Editing a nanobody against ribonuclease HII

The target was ribonuclease HII from Chloroflexota: MPFRFDGSQQYSCEHGFRLLPKTARVLPDFSIETEIANGSNLLVAGVDEVGRGTLAGPVVAAAAILPGPVPTEYKELVNDSKLLSAAQREKAFAWLIDWCVGYGVGACTSDEIDSMGIVPATRQAMSRAIAELEPPPDHLLIDAVELGAVAIPQTSMIRADSRSQSAAAASIIAKVTRDKLMVSVFDVEYPGYGFAAHKGYGTAGHISALKKLGASPIHRHSFKPVAVVLGTSD

The starting nanobody, numbered sequentially rather than by an antibody scheme, was: QVQLVESGGGLVQPGGSLRLSCVDSRSISNILASNWYRQAPGKERELVAALISSGRTSYADSVKGRFTISRDNAKNTVYLQMRDLKPEDTAVYYCNLFLGGPSLQFPWGQGTQVTVSS

Computed backbone of the complex, before any changes:
């Protein structure tokens, strides 16, 4: 029995109650990109970041230019990276890096974050990601951030990665790239913190490891939980 | 602009050995990690071996003691020495570099097929 709970599912209970759609959230689409282009050949890049809130590792941003609307078979995979399983993100990533017109990844290290602060470092990571795009974009779609030092026209919007397929693609690329860095590089280099599992976020296990081992070279010394361990937070 | 070319795959009997090679097209500095992944039909791509810039290595549990990753910087080549091969090792093997710096790059090779069957 097909089911739909599209505001009338209760009335379709001739065979029982219609179930609510389990993923009744709106998928990102390409309508914003199409509206910006307005019939011309503009290259629109989505931009997003990951790792602003982690206690360790870089903040990573990505920028992605899509050739058009995501094909039907991939629409559910090109979604806000936080709504995907790790397996879904990996599948989406593998397809996107082949399908995108271009993408770029930029980062700011924990040392850069400590030096300039997390907000300027995030903007710098985004600028670095945009600078890697080939071809360069004509317009940027960015989640709730304006890049004042970047001359490219911009649309800044809240929850861009849940509304724009371009921003959703960027979110996936940034997340998969940063996760691979934390798993395949930093967890190997600095064992015992649990980086492969928590990706640097401040889980109970991470805080316990910080207290036991102290801060590693990739910990953000200016972040309060790390500063407390180092004895510099007062 | 980085191009990675894998070679050394092929058909081998269980218990056999193969050495995979991955040549980068340029003398790359700032390599954070050299990696081998594999993907069996209908399965997800998985990290098999990693060699980070410090010289430390990491291996998937399924290949520990049988596979060895190494790099020859003079030849710009990453190797995966595979010994005691099993049918479950059948997959396309991909090399991958993780490049550091202000822009992270994560180039992939096109893959080389390894088939283990009697």
């Amino acid at each position: 029995m097909p089911f739909r709970f599209d505001g009338s599912q209760q009335y379709s209970c001739e065979h029982g109650f219609r179930l609510l759609p389990k993923t009744a959230r709106v998928l990102p689409d390409f309508s914003i990109e199409t509206e910006i282009a307005n019939g011309s050949n503009l290259l629109v890049a989505g931009v997003d970041e990951v790792g602003r809130g982690t206690l360790a590792g870089p903040v990573v941003a990505a920028a992605a230019i899509l050739p058009g609307p995501v094909p039907t078979e991939y629409k559910e995979l090109v979604n806000d990276s936080k709504l995907l399983s790790a397996a879904q993100r990996e599948k989406a990533f593998a397809w996107l890096i082949d399908w995108c017109v271009g993408y770029g990844v930029g980062a700011c290290t924990s040392d850069e974050i400590d030096s300039m602060g997390i907000v300027p470092a995030t903007r710098q990571a985004m600028s670095r990601a945009i600078a890697e795009l080939e071809p360069p974009p004509d317009h940027l779609l960015i989640d709730a951030v304006e890049l004042g030092a970047v001359a490219i026209p911009q649309t800044s919007m809240i929850r861009a990665d849940s509304r724009s397929q371009s921003a959703a693609a960027a979110s996936i690329i940034a997340k998969v790239t940063r996760d691979k860095l934390m798993v395949s590089v930093f967890d190997v280099e600095y064992p015992g913190y649990g980086f492969a599992a928590h990706k640097g976020y401040g889980t109970a296990g991470h805080i316990s490891a910080l207290k036991k081992l102290g801060a590693s070279p990739i910990h953000r010394h200016s972040f309060k939980p790390v500063a407390v361990v180092l004895g510099t937070s007062d | 602009q980085v191009q990675l070319v894998e070679s050394g795959g092929g058909l081998v009997q269980p218990g056999g050995s193969l050495r995979l090679s991955c040549v980068d097209s340029r003398s790359i500095s700032n390599i954070l990690a050299s990696n081998w992944y594999r993907q069996a039909p209908g399965k997800e791509r998985e990290l098999v071996a990693a060699l980070i810039s410090s010289g430390r290595t990491s291996y998937a549990d399924s290949v520990k003691g049988r596979f060895t990753i190494s790099r020859d910087n003079a030849k710009n080549t990453v190797y995966l020495q595979m010994r005691d091969l099993k049918p479950e090792d059948t997959a396309v093997y991909y090399c991958n570099l993780f490049l550091g710096g202000p822009s992270l790059q994560f180039p992939w090779g096109q893959g080389t097929q390894v088939t283990v069957s009697s």

Every structure and outcome here was computed, and none was measured in an assay.

The first step was F98H, in the binder's CDR3 loop. According to the prediction, the variant bound worse than the starting design. F98 had rested against target K180 and L181, whereas the histidine variant could not be placed reliably. A smaller, more polar ring probably suited that greasy patch less well.

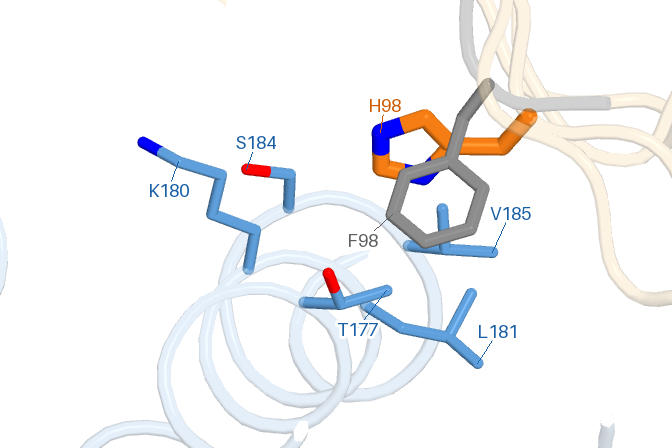
F98H beside target K180, L181 and V185, with the old side chain gray, the new one orange and target residues blue. Only one of the repeated predictions is pictured each time, with dashes for its possible hydrogen bonds; the text follows the consensus of the predictions, so the two can differ.

The next step paired S54Y with T57I in CDR2, and the variant was predicted to bind far worse. Binder S54 had hydrogen-bonded to target E189, while T57 had only grazed target V188. No convincing complex emerged. Tyrosine may have been too bulky for the serine's place, though neither edit was tested alone.

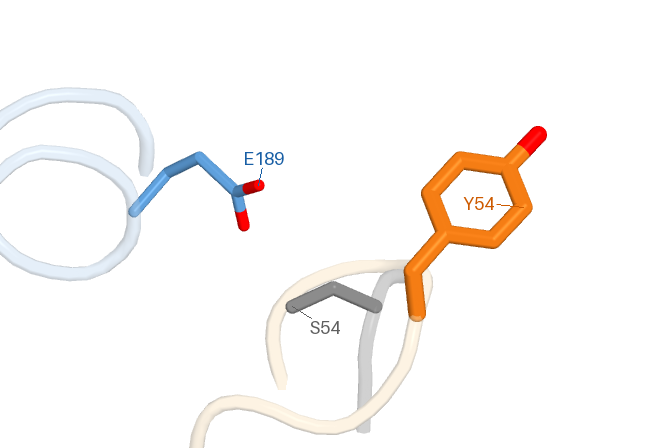
S54Y near target E189, with the variant laid onto the earlier design's pose.

Then came P102R and S103K, whose predicted effect was to reduce binding. K103 formed a salt bridge with target E132, and R102 made a backbone hydrogen bond to target R128. However, the backbone pairing with target V105 and A107 disappeared, as did binder Q105's bond to E132. The new contacts apparently did not repay those losses.

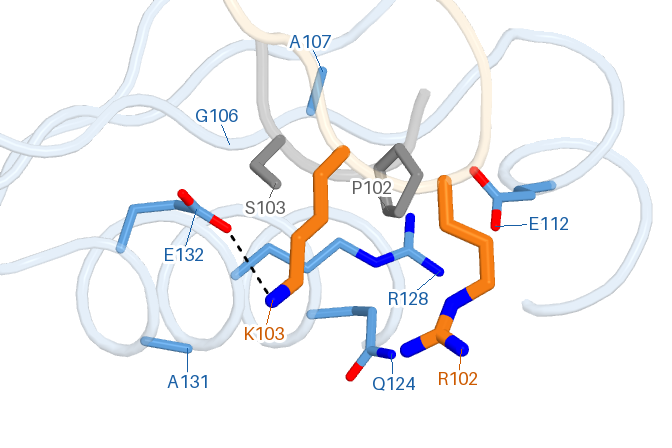
P102R and S103K near target A107, R128 and E132.

Q105K left the binder's modelled hold on the target tighter, and this variant became the current lead. The glutamine's hydrogen bond to target E132 became a salt bridge. Here a positive charge reached the glutamate without costing other contacts, which likely explained the gain.

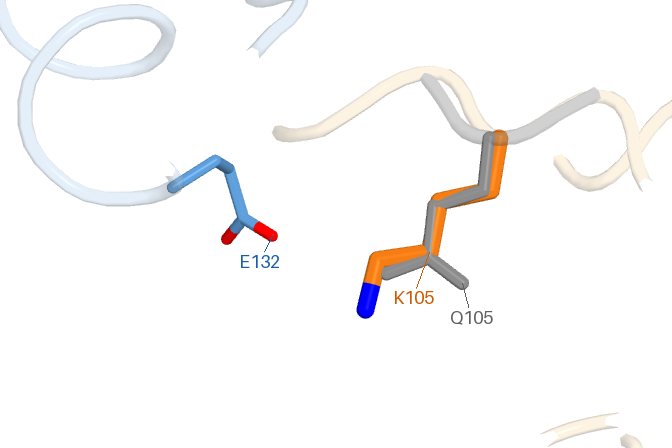
Q105K beside target E132.

R56F with P102E was expected to weaken binding relative to the current lead. Phenylalanine kept the arginine's contact with target V188 but could not replace its hydrogen bond to the E189 backbone. E102 lost the proline's backbone bond to target A107, and binder S103 lost its bond to target E132. Either edit could have been responsible.

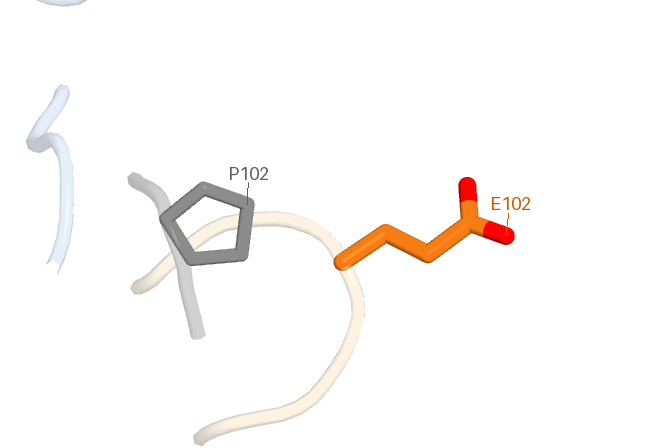
P102E, with the old binder laid onto the new pose and no target residue close enough to draw.

The following step combined S54N, L104V and F106L. By the prediction, it bound worse than the current lead. N54 lost the hydrogen bond to target E189. Binder L104 had nestled among target V60, V105, A107 and T177, while the shorter valine kept the backbone bond to V105 but packed only against A107. Gains such as L106 settling against target K180 seemingly fell short of compensating.

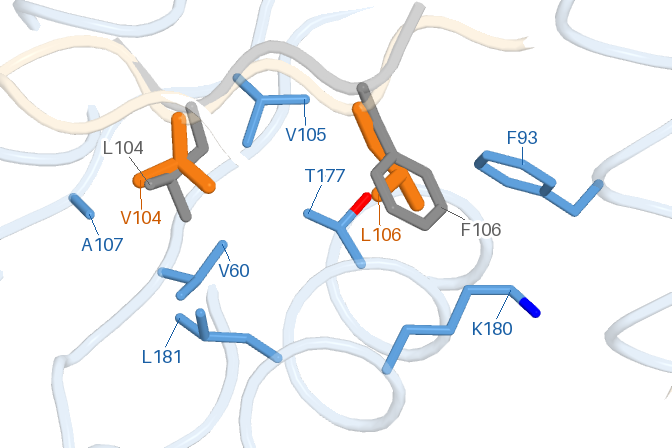
L104V and F106L among target V60, V105, A107, T177 and K180.

The N35T, I52F and S103A variant was predicted to bind far better, and all three edits joined Q105K in the current lead. F52 covered the same target residues as isoleucine, V185, V188 and E189, perhaps more fully. T35 made no consistent contact, and A103 stayed against target E132 without the serine's hydrogen bond. Binder L32, A33 and F98 gained contacts along the target's L181 to V185 stretch, although some other packing was lost. A better seat on that helix was plausible, but no single edit could be credited.

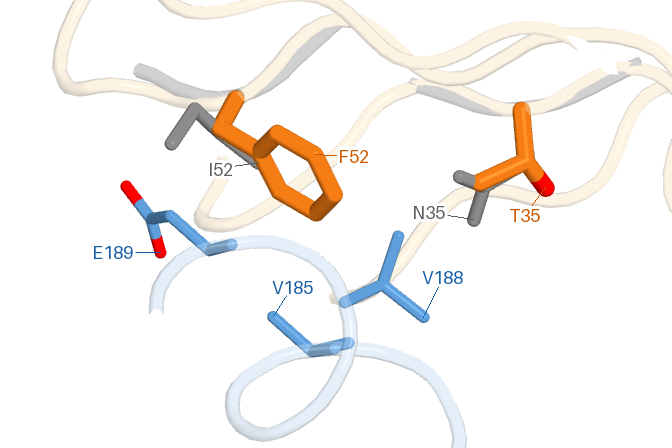
I52F and N35T with target V185, V188 and E189, the old binder laid onto the new pose.

What F52T and P102Y did to computed binding was reduce it. Y102 preserved the proline's contacts. T52 gained a hydrogen bond to target E189 but no longer reached V185, and several other contacts shifted. This suggested that nonpolar coverage at binder position 52 was worth more than another polar bond.

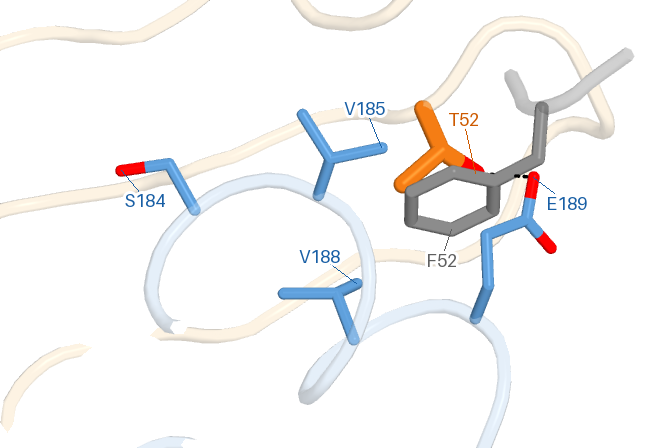
F52T beside target S184, V185, V188 and E189.

Together, A33V, R56I and F98L left the predicted grip far looser, with no dependable placement of the binder. In the current lead, A33 and F98 had both touched target V185, and R56 had bonded to the backbone of target E189. With three helix contacts altered at once, the cause could not be narrowed down.

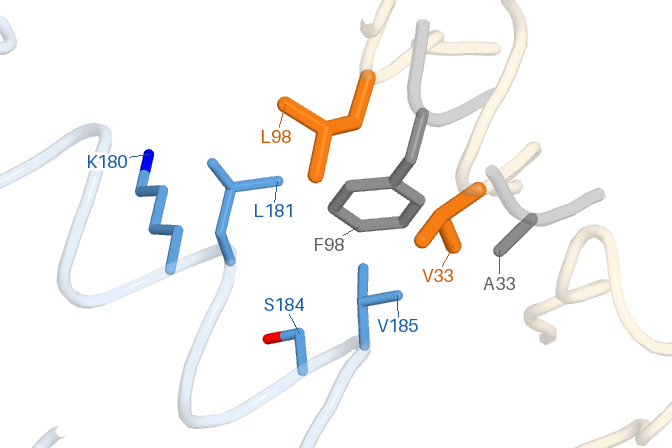
F98L and A33V near target K180, L181, S184 and V185.

F52T returned alongside A103S, and the expectation was weaker binding than the current lead's. Threonine again traded packing against target V185 for a bond to E189. The restored serine bonded to target E132, but binder L104 lost its hold on target V105. Once more, added side-chain hydrogen bonds did not appear to offset the lost contacts.

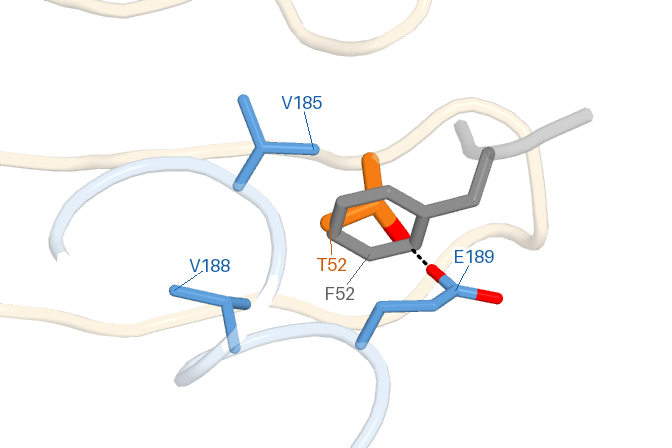
F52T with target V185, V188 and E189.

Next were S54H, S58A and F98I, which according to the prediction made binding far worse. H54 hydrogen-bonded to target E189 and Y190, and A58, like the serine, only brushed target V188. I98 kept target V185 but lost K180 and S184, while binder L32 slipped off target L181. The missing ring was a likely cause, though it was not isolated.

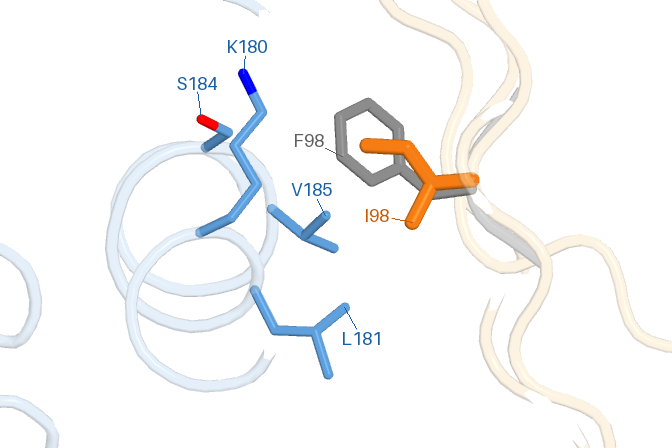
F98I beside target K180, L181, S184 and V185.

The F98Y variant was modelled as binding about as well as the current lead, and was not carried forward. Tyrosine lay against target K180, S184 and V185 just as phenylalanine had. The shared six-membered ring seemed to be what counted, with the hydroxyl simply tolerated.

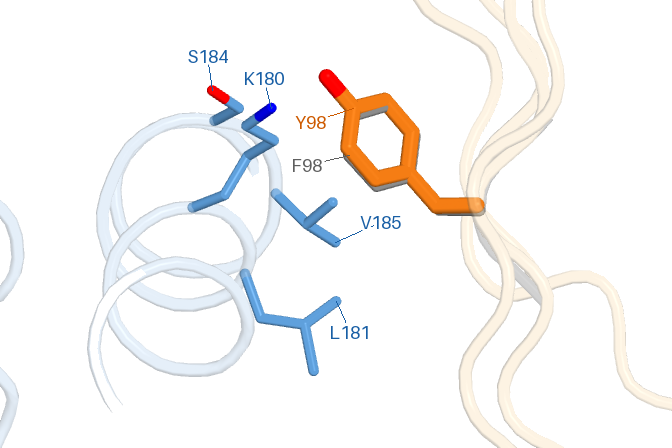
F98Y beside target K180, L181, S184 and V185.

The computed effect of S58Y with A103G was to improve binding, and both entered the current lead. Y58 leaned on target V188, which serine had scarcely reached. G103 largely withdrew from target E132, binder P102 lost target A107 and R128, and binder L32 lost target L181. The new ring may have outweighed these losses, or glycine may have let CDR3 relax.

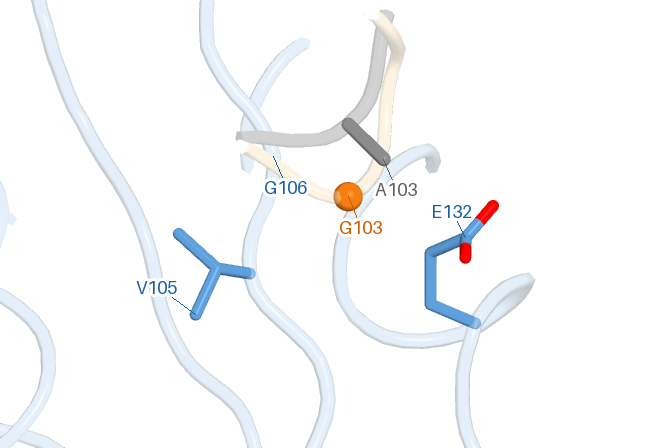
A103G near target V105, G106 and E132.

R56G, F98E and F106Y were together expected to weaken binding greatly, and gave no trustworthy complex. Glycine removed the arginine that had engaged target E189 and Y190. Glutamate put a charge where a ring had covered target V185, and tyrosine added a hydroxyl to a ring that had met target T177, K180 and L181. Any of these could have contributed.

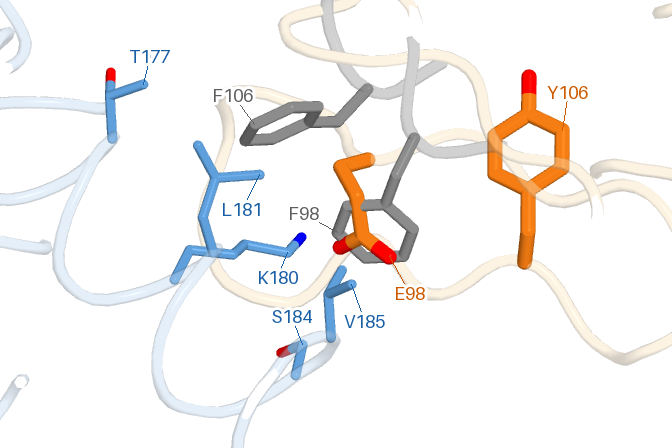
F98E and F106Y near target T177, K180, L181 and V185.

The best design carried N35T, I52F, S58Y, S103G and Q105K, and was predicted to bind far better than the start, with a confidently modelled interface: QVQLVESGGGLVQPGGSLRLSCVDSRSISNILASTWYRQAPGKERELVAALFSSGRTYYADSVKGRFTISRDNAKNTVYLQMRDLKPEDTAVYYCNLFLGGPGLKFPWGQGTQVTVSS

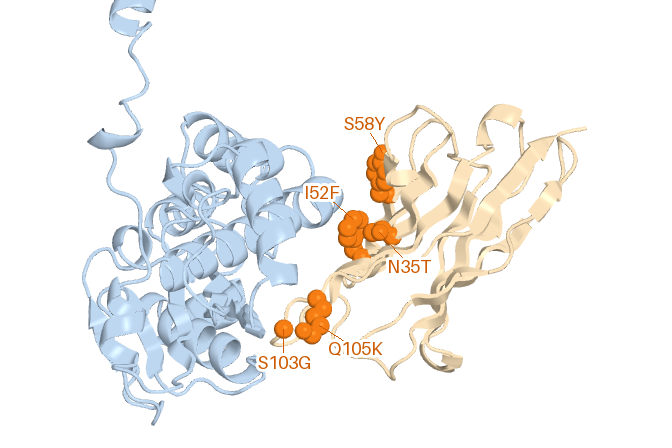
The final complex, with the target pale blue, the binder pale orange and side chains that differ from the start as orange spheres.

Overall, the predictions favored aromatic coverage of the target helix from T177 to E189. Binder position 98 did best with phenylalanine or tyrosine against target K180, S184 and V185. Histidine fared worse there, as did combinations containing leucine, isoleucine or glutamate. Binder F52 and Y58, each introduced with other edits, covered target V188, and F106 lay near target T177. Beside the helix, binder L104 supplied a nonpolar side chain long enough to reach target V60 and V105.

Among polar contacts, the predictions favored a small serine at binder position 54 and arginine at 56, both bonding to target E189, and lysine at 105, which paired with target E132 when introduced. Position 103 did well with little or no side chain. The changes they disfavored were shrinking the main packing residues, stripping away the bonds to target E189, and adding polar contacts at the cost of existing packing.